# Mutating a minibinder against a histidine-containing phosphotransfer protein

Our target was a histidine-containing phosphotransfer protein from flowering plants: MESDRLQKLYIDFASVVFREGFLDNQYTQLQQLQDESEPKFVLQVGTLFLEDSGKLINGLRSILDQQDVDFEKLDACVRKLMGSSASIGARRVKNVCMAFHNSCKKGSKEGCLKCLQQVAQEYLLVKRKLETLFKLETQILAAGGSVPLLSQ

We began with this 94-residue minibinder: DEKREVLSLILTLLYFMMFGDVENPVDDLEEFLDRFPKLSKEAKKIYIKQAERLLELMEKQVAKSENREDYKEAFEVAKEILKISKKILEEEEE

A model of the two together, with the target as the first chain:
Amino acid sequence: MESDRLQKLYIDFASVVFREGFLDNQYTQLQQLQDESEPKFVLQVGTLFLEDSGKLINGLRSILDQQDVDFEKLDACVRKLMGSSASIGARRVKNVCMAFHNSCKKGSKEGCLKCLQQVAQEYLLVKRKLETLFKLETQILAAGGSVPLLSQ
Amino acid sequence: DEKREVLSLILTLLYFMMFGDVENPVDDLEEFLDRFPKLSKEAKKIYIKQAERLLELMEKQVAKSENREDYKEAFEVAKEILKISKKILEEEEE
């Protein structure tokens, strides 16, 4: 009853998140590792992603604030963010990281600064979407329901 | 907390498998070898169980990939990491 209402709300919200490209099917693949013994697996991995990605973005900002930019160090940081974004299904963040990586290879500080602004913006957007999903997942579990496996 | 550490190692393994061609795998292996042995036996068993499930899911993705060769090398390294983790646990149980 309450869990059914929450599950429908979760599915409806998630469908918008997927349609707008904030998450892709990799998020659904992670849900397959979630079960009765680990009912919060995706929430826990997603929370770790948000924490680590926030630190990585601050690190990118610090590297780009240097008078002499170390593009190799910058690119290593970008590649870590790109990988973790892909792993959780954060498609928009991953796509900006791909452009950011290309700017690092070119040694273009101006290109990297543009990509930094874009990735920080996309990170905050997907962070809000994930936090809403996790809140709904927590409410579903508290109501005695199970988190639905999302479909494309 | 050991549960958080296990999840972090799983995310690192997933990241490695998806971007092995982009990342230096030696650094990822060195990080694993520094962190995994420090886990309790119970946490090691949880990691191994989760890593086995992850490899099974990724095997399906590798089979569907247009860039199957790119994924093969990363996937084989991930299987070696799992093999190493099992050997470490085995030696502790002796």
């Amino acid at each position: 009853m309450e869990s059914d209402r929450l599950q429908k709300l979760y599915i409806d919200f998630a469908s918008v998140v997927f349609r707008e490209g904030f998450l892709d099917n990799q998020y659904t693949q992670l849900q397959q590792l979630q079960d009765e013994s680990e009912p919060k697996f995706v929430l826990q991995v997603g929370t770790l992603f948000l924490e680590d990605s926030g630190k990585l973005i601050n690190g990118l900002r610090s590297i780009l604030d240097q008078q002499d930019v170390d593009f190799e160090k910058l690119d290593a940081c970008v590649r870590k963010l790109m990988g973790s974004s892909a792993s959780i299904g954060a498609r928009r963040v991953k796509n900006v990281c791909m452009a950011f990586h290309n700017s690092c290879k070119k040694g273009s500080k101006e290109g990297c600064l543009k990509c930094l602004q874009q990735v920080a913006q996309e990170y905050l957007l997907v962070k809000r979407k994930l936090e809403t999903l996790f809140k709904l997942e927590t409410q579903i579990l508290a109501a005695g329901g199970s988190v639905p496996l999302l479909s494309q | 907390d050991e549960k958080r550490e296990v999840l972090s190692l799983i995310l690192t393994l997933l990241y490695f498998m998806m971007f092995g061609d982009v990342e230096n795998p030696v650094d990822d292996l060195e990080e694993f070898l520094d962190r995994f042995p420090k886990l309790s036996k119970e946490a090691k068993k949880i990691y191994i169980k989760q890593a086995e499930r992850l490899l099974e899911l990724m095997e399906k993705q590798v089979a569907k990939s247009e860039n199957r060769e790119d994924y093969k090398e990363a996937f084989e390294v991930a299987k070696e990491i799992l093999k190493i983790s099992k050997k470490i646990l085995e030696e502790e149980e002796e």

The site was mostly helical, with the target's hydrophobic Leu33, Phe41 and Leu48, its acidic Asp35, Glu38 and Glu51, and a stretch from Arg79 to Ser87. The binder faced it with helices 1 and 3.

All structures and binding changes here came from a computer model, with no laboratory measurement. In each round, a script mutated the best design so far, which we'll call the reference. Mutated residues always belong to the binder, and their partners to the target.

## Round 1: L11S, R53K

Leu11, on helix 1, lay against Leu48. Arg53, on helix 3, packed on Leu33, hydrogen-bonded to its backbone and formed a salt bridge with Asp35.

The variant ranked lower. The model could not place it confidently, but trading leucine for a small, polar serine plausibly cost hydrophobic contact.

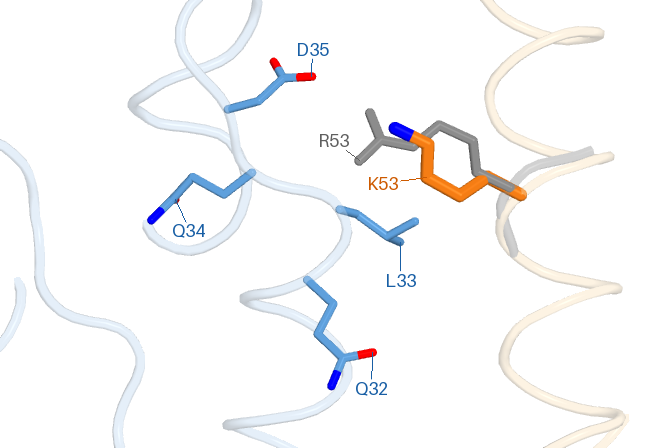
R53K overlaid on the reference pose near Leu33 and Asp35, with the old side chain gray, the new one orange and target residues blue. Dashes in these pictures mark polar contacts in a single prediction; some don't hold up in repeat predictions, and the text doesn't count them.

## Round 2: F19R, K49Q, Q50H, R53K

Phe19, on helix 1, covered Met82, Gly83 and Ala86. On helix 3, Lys49 grazed Ser37, Gln50 brushed Glu38 and Phe41, and Arg53 held Leu33 and Asp35.

The ranking hardly moved, so the reference stayed. Arg19 and Gln49 found no lasting partner, His50 settled against Glu38 and Phe41, and Lys53 kept only the salt bridge. Gains and losses may have cancelled.

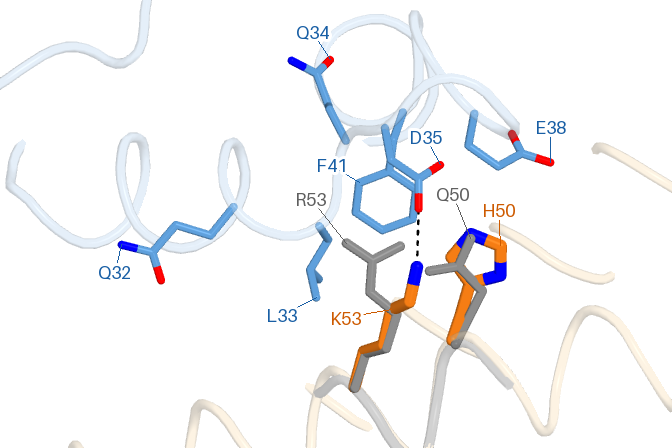
R53K and Q50H beside the target's Leu33, Asp35, Glu38 and Phe41.

## Round 3: S8V, R53W

Ser8, on helix 1, just reached Leu48, while Arg53 paired with Asp35.

This design came out far behind in the prediction, with no reliable placement. Tryptophan is bulky and cannot form a salt bridge, a possible explanation, although valine may have contributed.

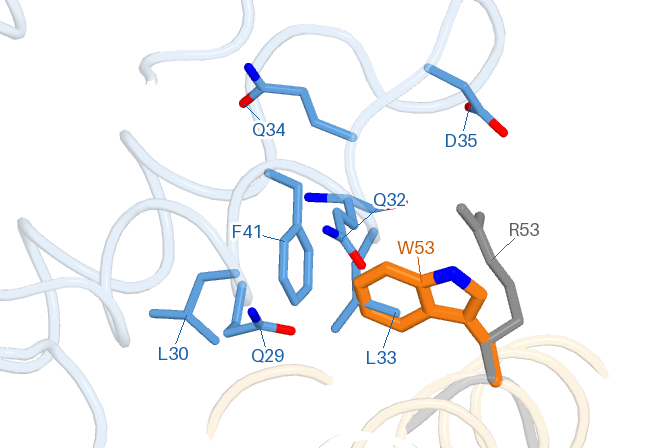
R53W superimposed on the reference pose near the target's Leu33 and Asp35.

## Round 4: R4F, L11M, M18F, V22W

On helix 1, Arg4 bridged to Glu51 and joined Leu11 against Leu48, while Met18 touched Gln26 and Ala86. Val22, in a loop, skimmed Arg79.

The combination was inferior by the score. Its position on the target was uncertain, so we could not separate the lost charge from the added bulk.

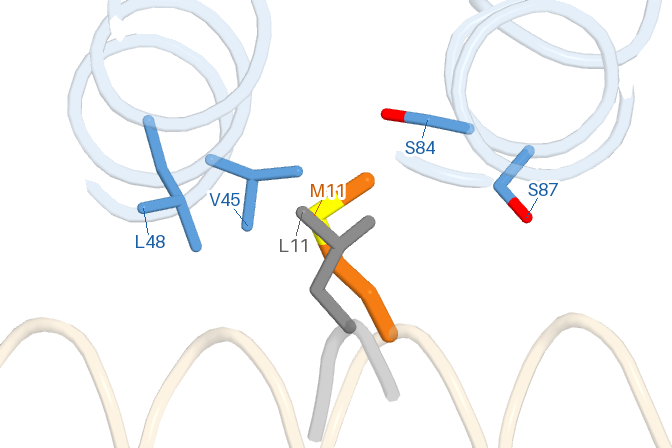
L11M among the target's Val45, Leu48, Ser84 and Ser87.

## Round 5: F19L, Q50I

Phe19 rested on Met82, Gly83 and Ala86, and Gln50 made only glancing contact with Glu38 and Phe41.

This pair ranked higher and became the reference. Leu19 retained Met82 and Gly83, Ile50 packed on Phe41, and the unchanged Leu54 now met Leu33. Isoleucine probably suited the aromatic ring better than polar glutamine, though neither mutation was tested alone.

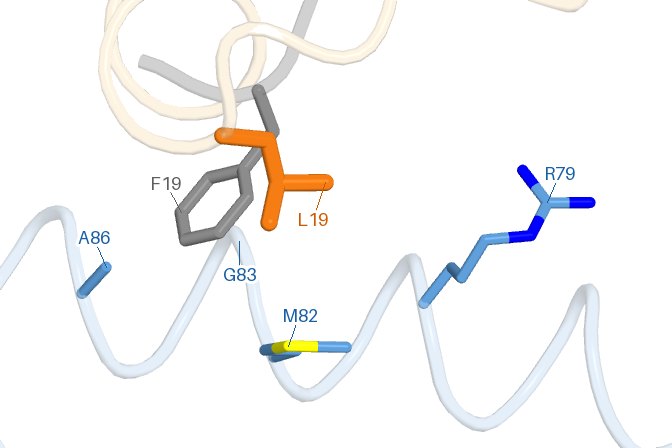
F19L beside the target's Arg79, Met82, Gly83 and Ala86.

## Round 6: K3S, L19N

In the reference, Lys3 on helix 1 formed a salt bridge with Glu38, and Leu19 covered Met82 and Gly83.

These mutations were expected to hurt. Ser3 had no stable partner, and Asn19 touched only Gly83. Elsewhere, Met18 gained Ser87 but Leu11 lost Val45. The missing bridge and thinner packing could both have mattered.

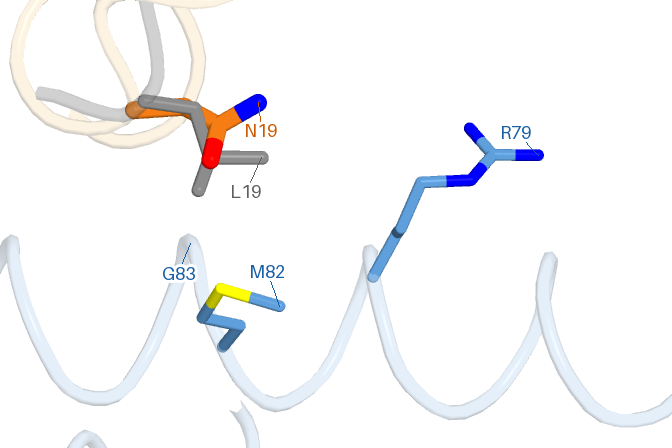
L19N near the target's Arg79, Met82 and Gly83.

## Round 7: L14W, L19Q, R53V, L54A

Leu14, on helix 1, touched Ser87, and Leu19 touched Met82 and Gly83. On helix 3, Arg53 and Leu54 shared Leu33, with the arginine also reaching Asp35.

The ranking fell steeply, and no dependable binding arrangement emerged. Shortening both residues on Leu33 and removing a charge may have weakened the predicted grip, but four changes left the cause open.

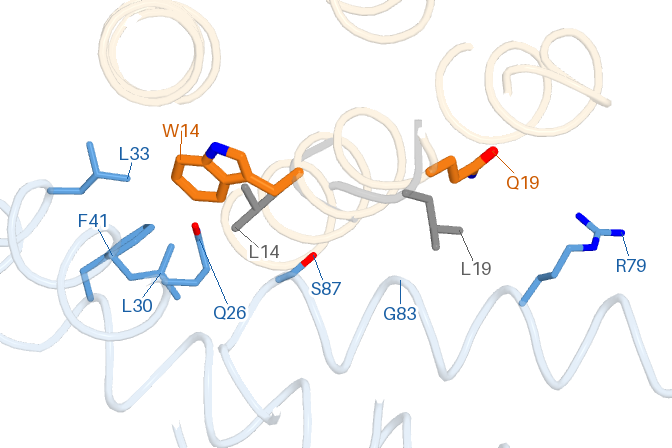
L14W and L19Q overlaid on the reference pose near the target's Leu30, Gly83 and Ser87.

## Round 8: L14E, Y15W

Leu14 leaned on Ser87. Its neighbour Tyr15 packed on Lys80 and Gly83 and made a backbone hydrogen bond with Ser87.

By the score, this variant was greatly inferior. The model gave no trustworthy arrangement, so a buried charge at 14 or crowding at 15 remained guesses.

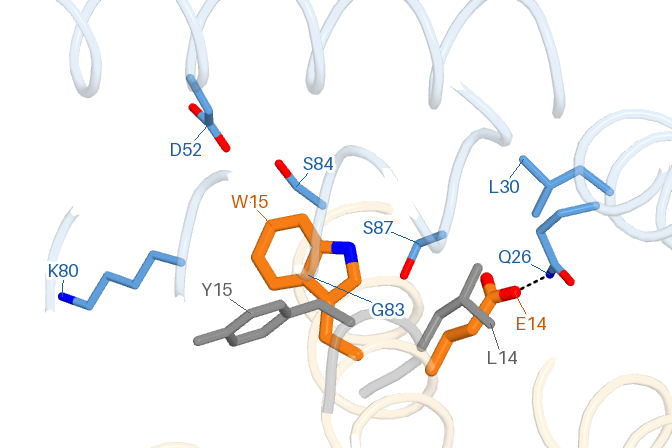
Y15W and L14E near the target's Leu30, Lys80, Gly83 and Ser87.

## Round 9: Y15T, K49R

Again we had Tyr15 against Lys80, Gly83 and Ser87, while Lys49 had no consistent partner.

The design came out far ahead in the prediction and took over as the reference. Thr15 packed on Gly83 and Ser84, kept the backbone hydrogen bond and added another to Ser87. Arg49 bridged to Glu38, and Met18 picked up Ser87. A compact hydroxyl-bearing residue likely suited these small target residues, but the new salt bridge could share the credit.

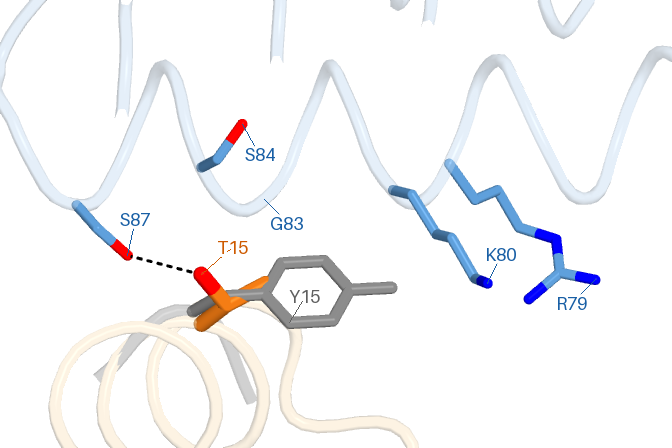
Y15T beside the target's Lys80, Gly83, Ser84 and Ser87.

## Round 10: K3R, L14Y, T15Y, R49D

Lys3 and Arg49 both paired with Glu38. Leu14 touched Ser87, and Thr15 hydrogen-bonded to it.

This set ranked much lower. Arg3 kept its bridge and added Gln44, and Tyr14 reached Gln26 and Leu30. However, Tyr15 packed without either hydrogen bond, Asp49 lost Glu38, and the binder's Ile10 left Phe41. The new contacts apparently could not replace those lost.

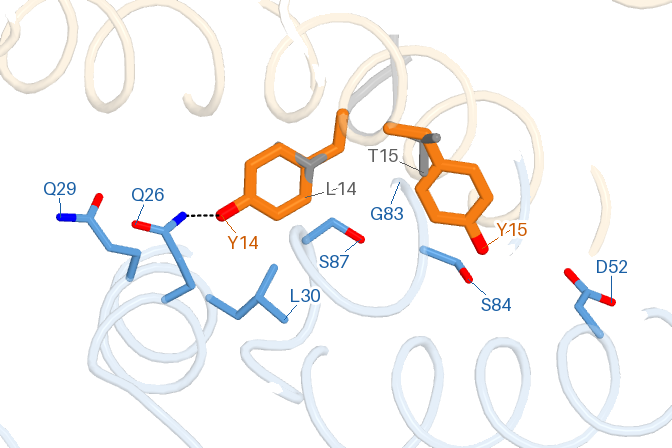
T15Y and L14Y among the target's Gln26, Leu30, Gly83 and Ser87.

## Round 11: R4K, R53E

Both arginines had acidic partners: Glu51 for Arg4, and Asp35 for Arg53.

The prediction put this variant behind. Lys4 preserved the contacts with Leu48 and Glu51, whereas Glu53 lost Leu33 and placed a negative charge near Asp35. Repulsion was a likely cause.

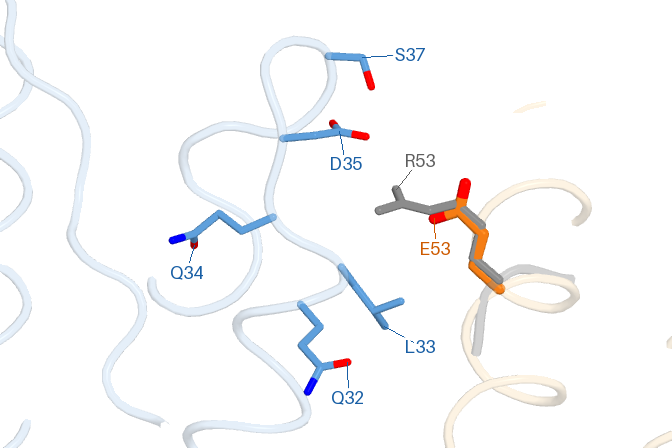
R53E near the target's Leu33, Asp35 and Ser37.

## Round 12: K3F, R4H

Lys3 and Arg4 tied the start of helix 1 to Glu38 and Glu51.

Replacing them was expected to hurt binding. Phe3 lay on Gln44 and His4 on Leu48, but both salt bridges disappeared. Ring packing seemed a poor substitute for charge pairing.

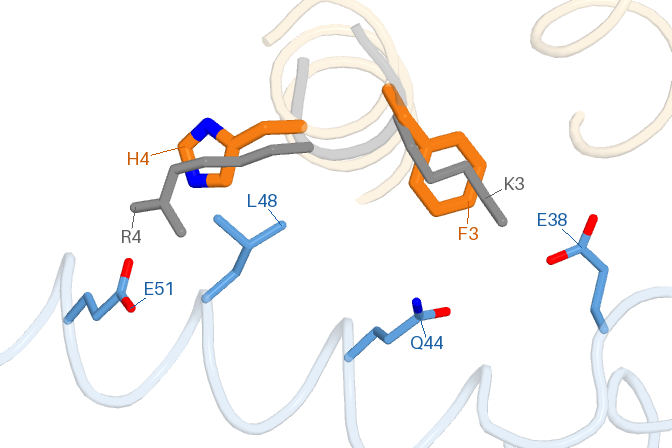
R4H and K3F beside the target's Glu38, Gln44, Leu48 and Glu51.

## Round 13: K3S, L14M, P37K, R53K

Lys3 paired with Glu38, Leu14 touched Ser87, and Arg53 held Leu33 and Asp35. The binder's Pro37, on helix 2, had no regular contact.

The result was roughly level by the score, leaving the reference in place. Ser3 lost its bridge, Lys37 found no partner, and Lys53 reproduced arginine's contacts. Met14 added Leu30 and a backbone hydrogen bond with Ser87, perhaps offsetting the loss.

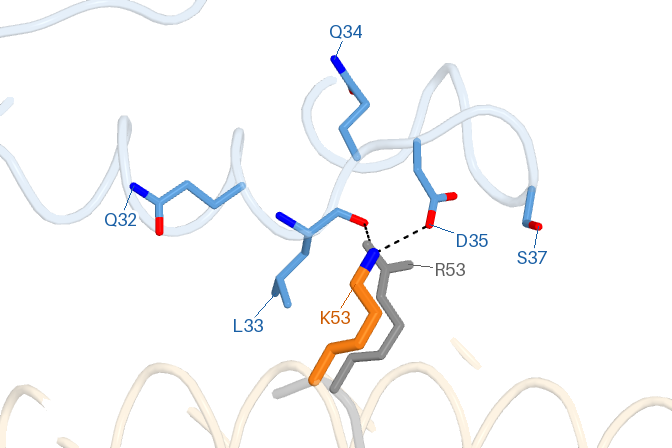
R53K beside the target's Gln32, Leu33 and Asp35.

## Round 14: R4Y, I50V

Arg4 engaged Leu48 and Glu51, while Ile50 packed on Glu38 and Phe41.

The design dropped a long way in the ranking. Tyr4 kept only Leu48 and Val50 only Phe41, and the unchanged Lys3 lost Glu38. As in round 12, both salt bridges at the start of helix 1 were gone, which probably contributed.

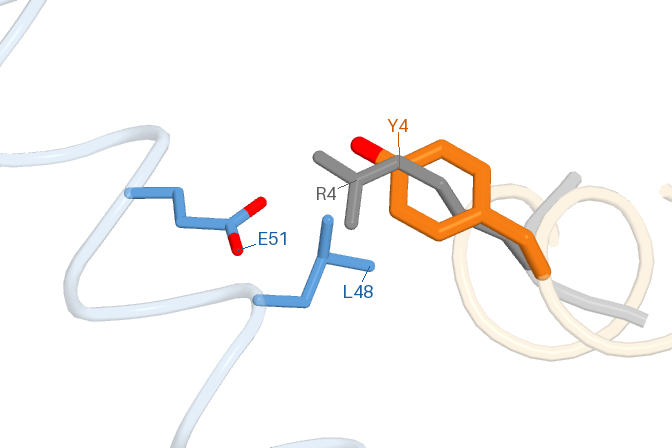
R4Y next to the target's Leu48 and Glu51.

## Round 15: R4K, L14M, R53K, L54V

Arg4 and Arg53 bridged to Glu51 and Asp35, Leu14 touched Ser87, and Leu54 sat with Arg53 on Leu33.

This variant was superior by the score and became the reference. Both lysines kept their bridges, though Lys53 let go of Leu33, which Val54 still covered. Met14 again added Leu30 and the backbone hydrogen bond with Ser87. That may explain the gain, but methionine was never tested alone.

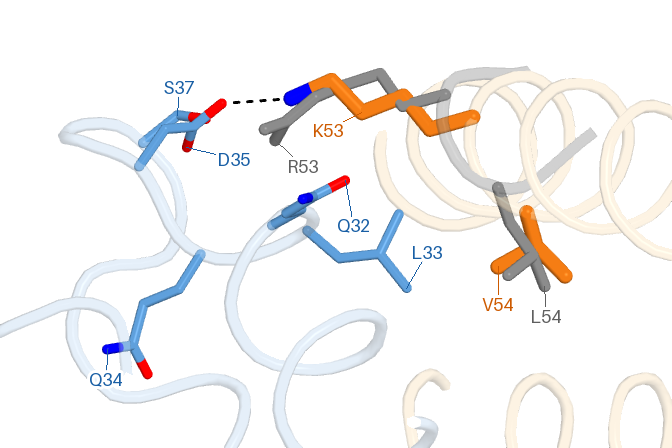
R53K and L54V near the target's Leu33 and Asp35.

## What this target wants

The round 15 design was the best overall, ranking far above the start with a confidently predicted interface. It carried R4K, L14M, Y15T, F19L, K49R, Q50I, R53K and L54V: DEKKEVLSLILTLMTFMMLGDVENPVDDLEEFLDRFPKLSKEAKKIYIRIAEKVLELMEKQVAKSENREDYKEAFEVAKEILKISKKILEEEEE

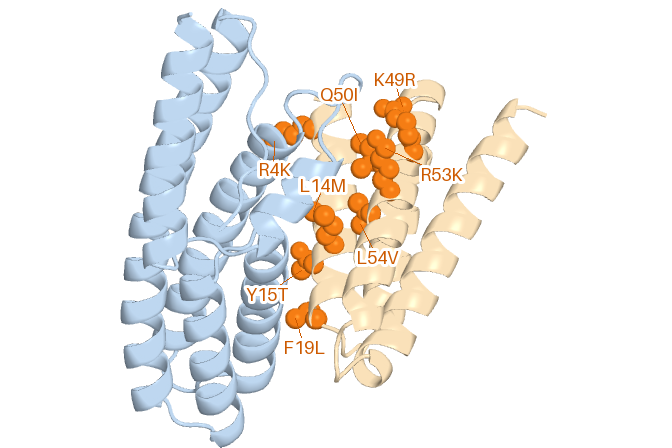
The final complex, with the target pale blue, the binder pale orange and the mutated side chains as orange spheres.

The predictions favored positive charges facing the target's acids: binder positions 3 and 49 toward Glu38, 4 toward Glu51, and 53 toward Asp35. Either lysine or arginine served at 4 and 53.

They also favored aliphatic packing, with the binder's Leu7, Ile10 and Ile50 on Phe41, Leu11 on Leu48 and Phe49, and Val54 and Leu57 on Leu33. Around the target's Gly83 to Ser87, the preferred combination was flexible Met14, small hydrogen-bonding Thr15, and nonpolar Met18 and Leu19.

The predictions argued against acids at 49 or 53, removing the positive charge at 4 or 53, and introducing aromatic rings at 14 or 15. Since mutations always came in groups, each of these preferences remains an inference.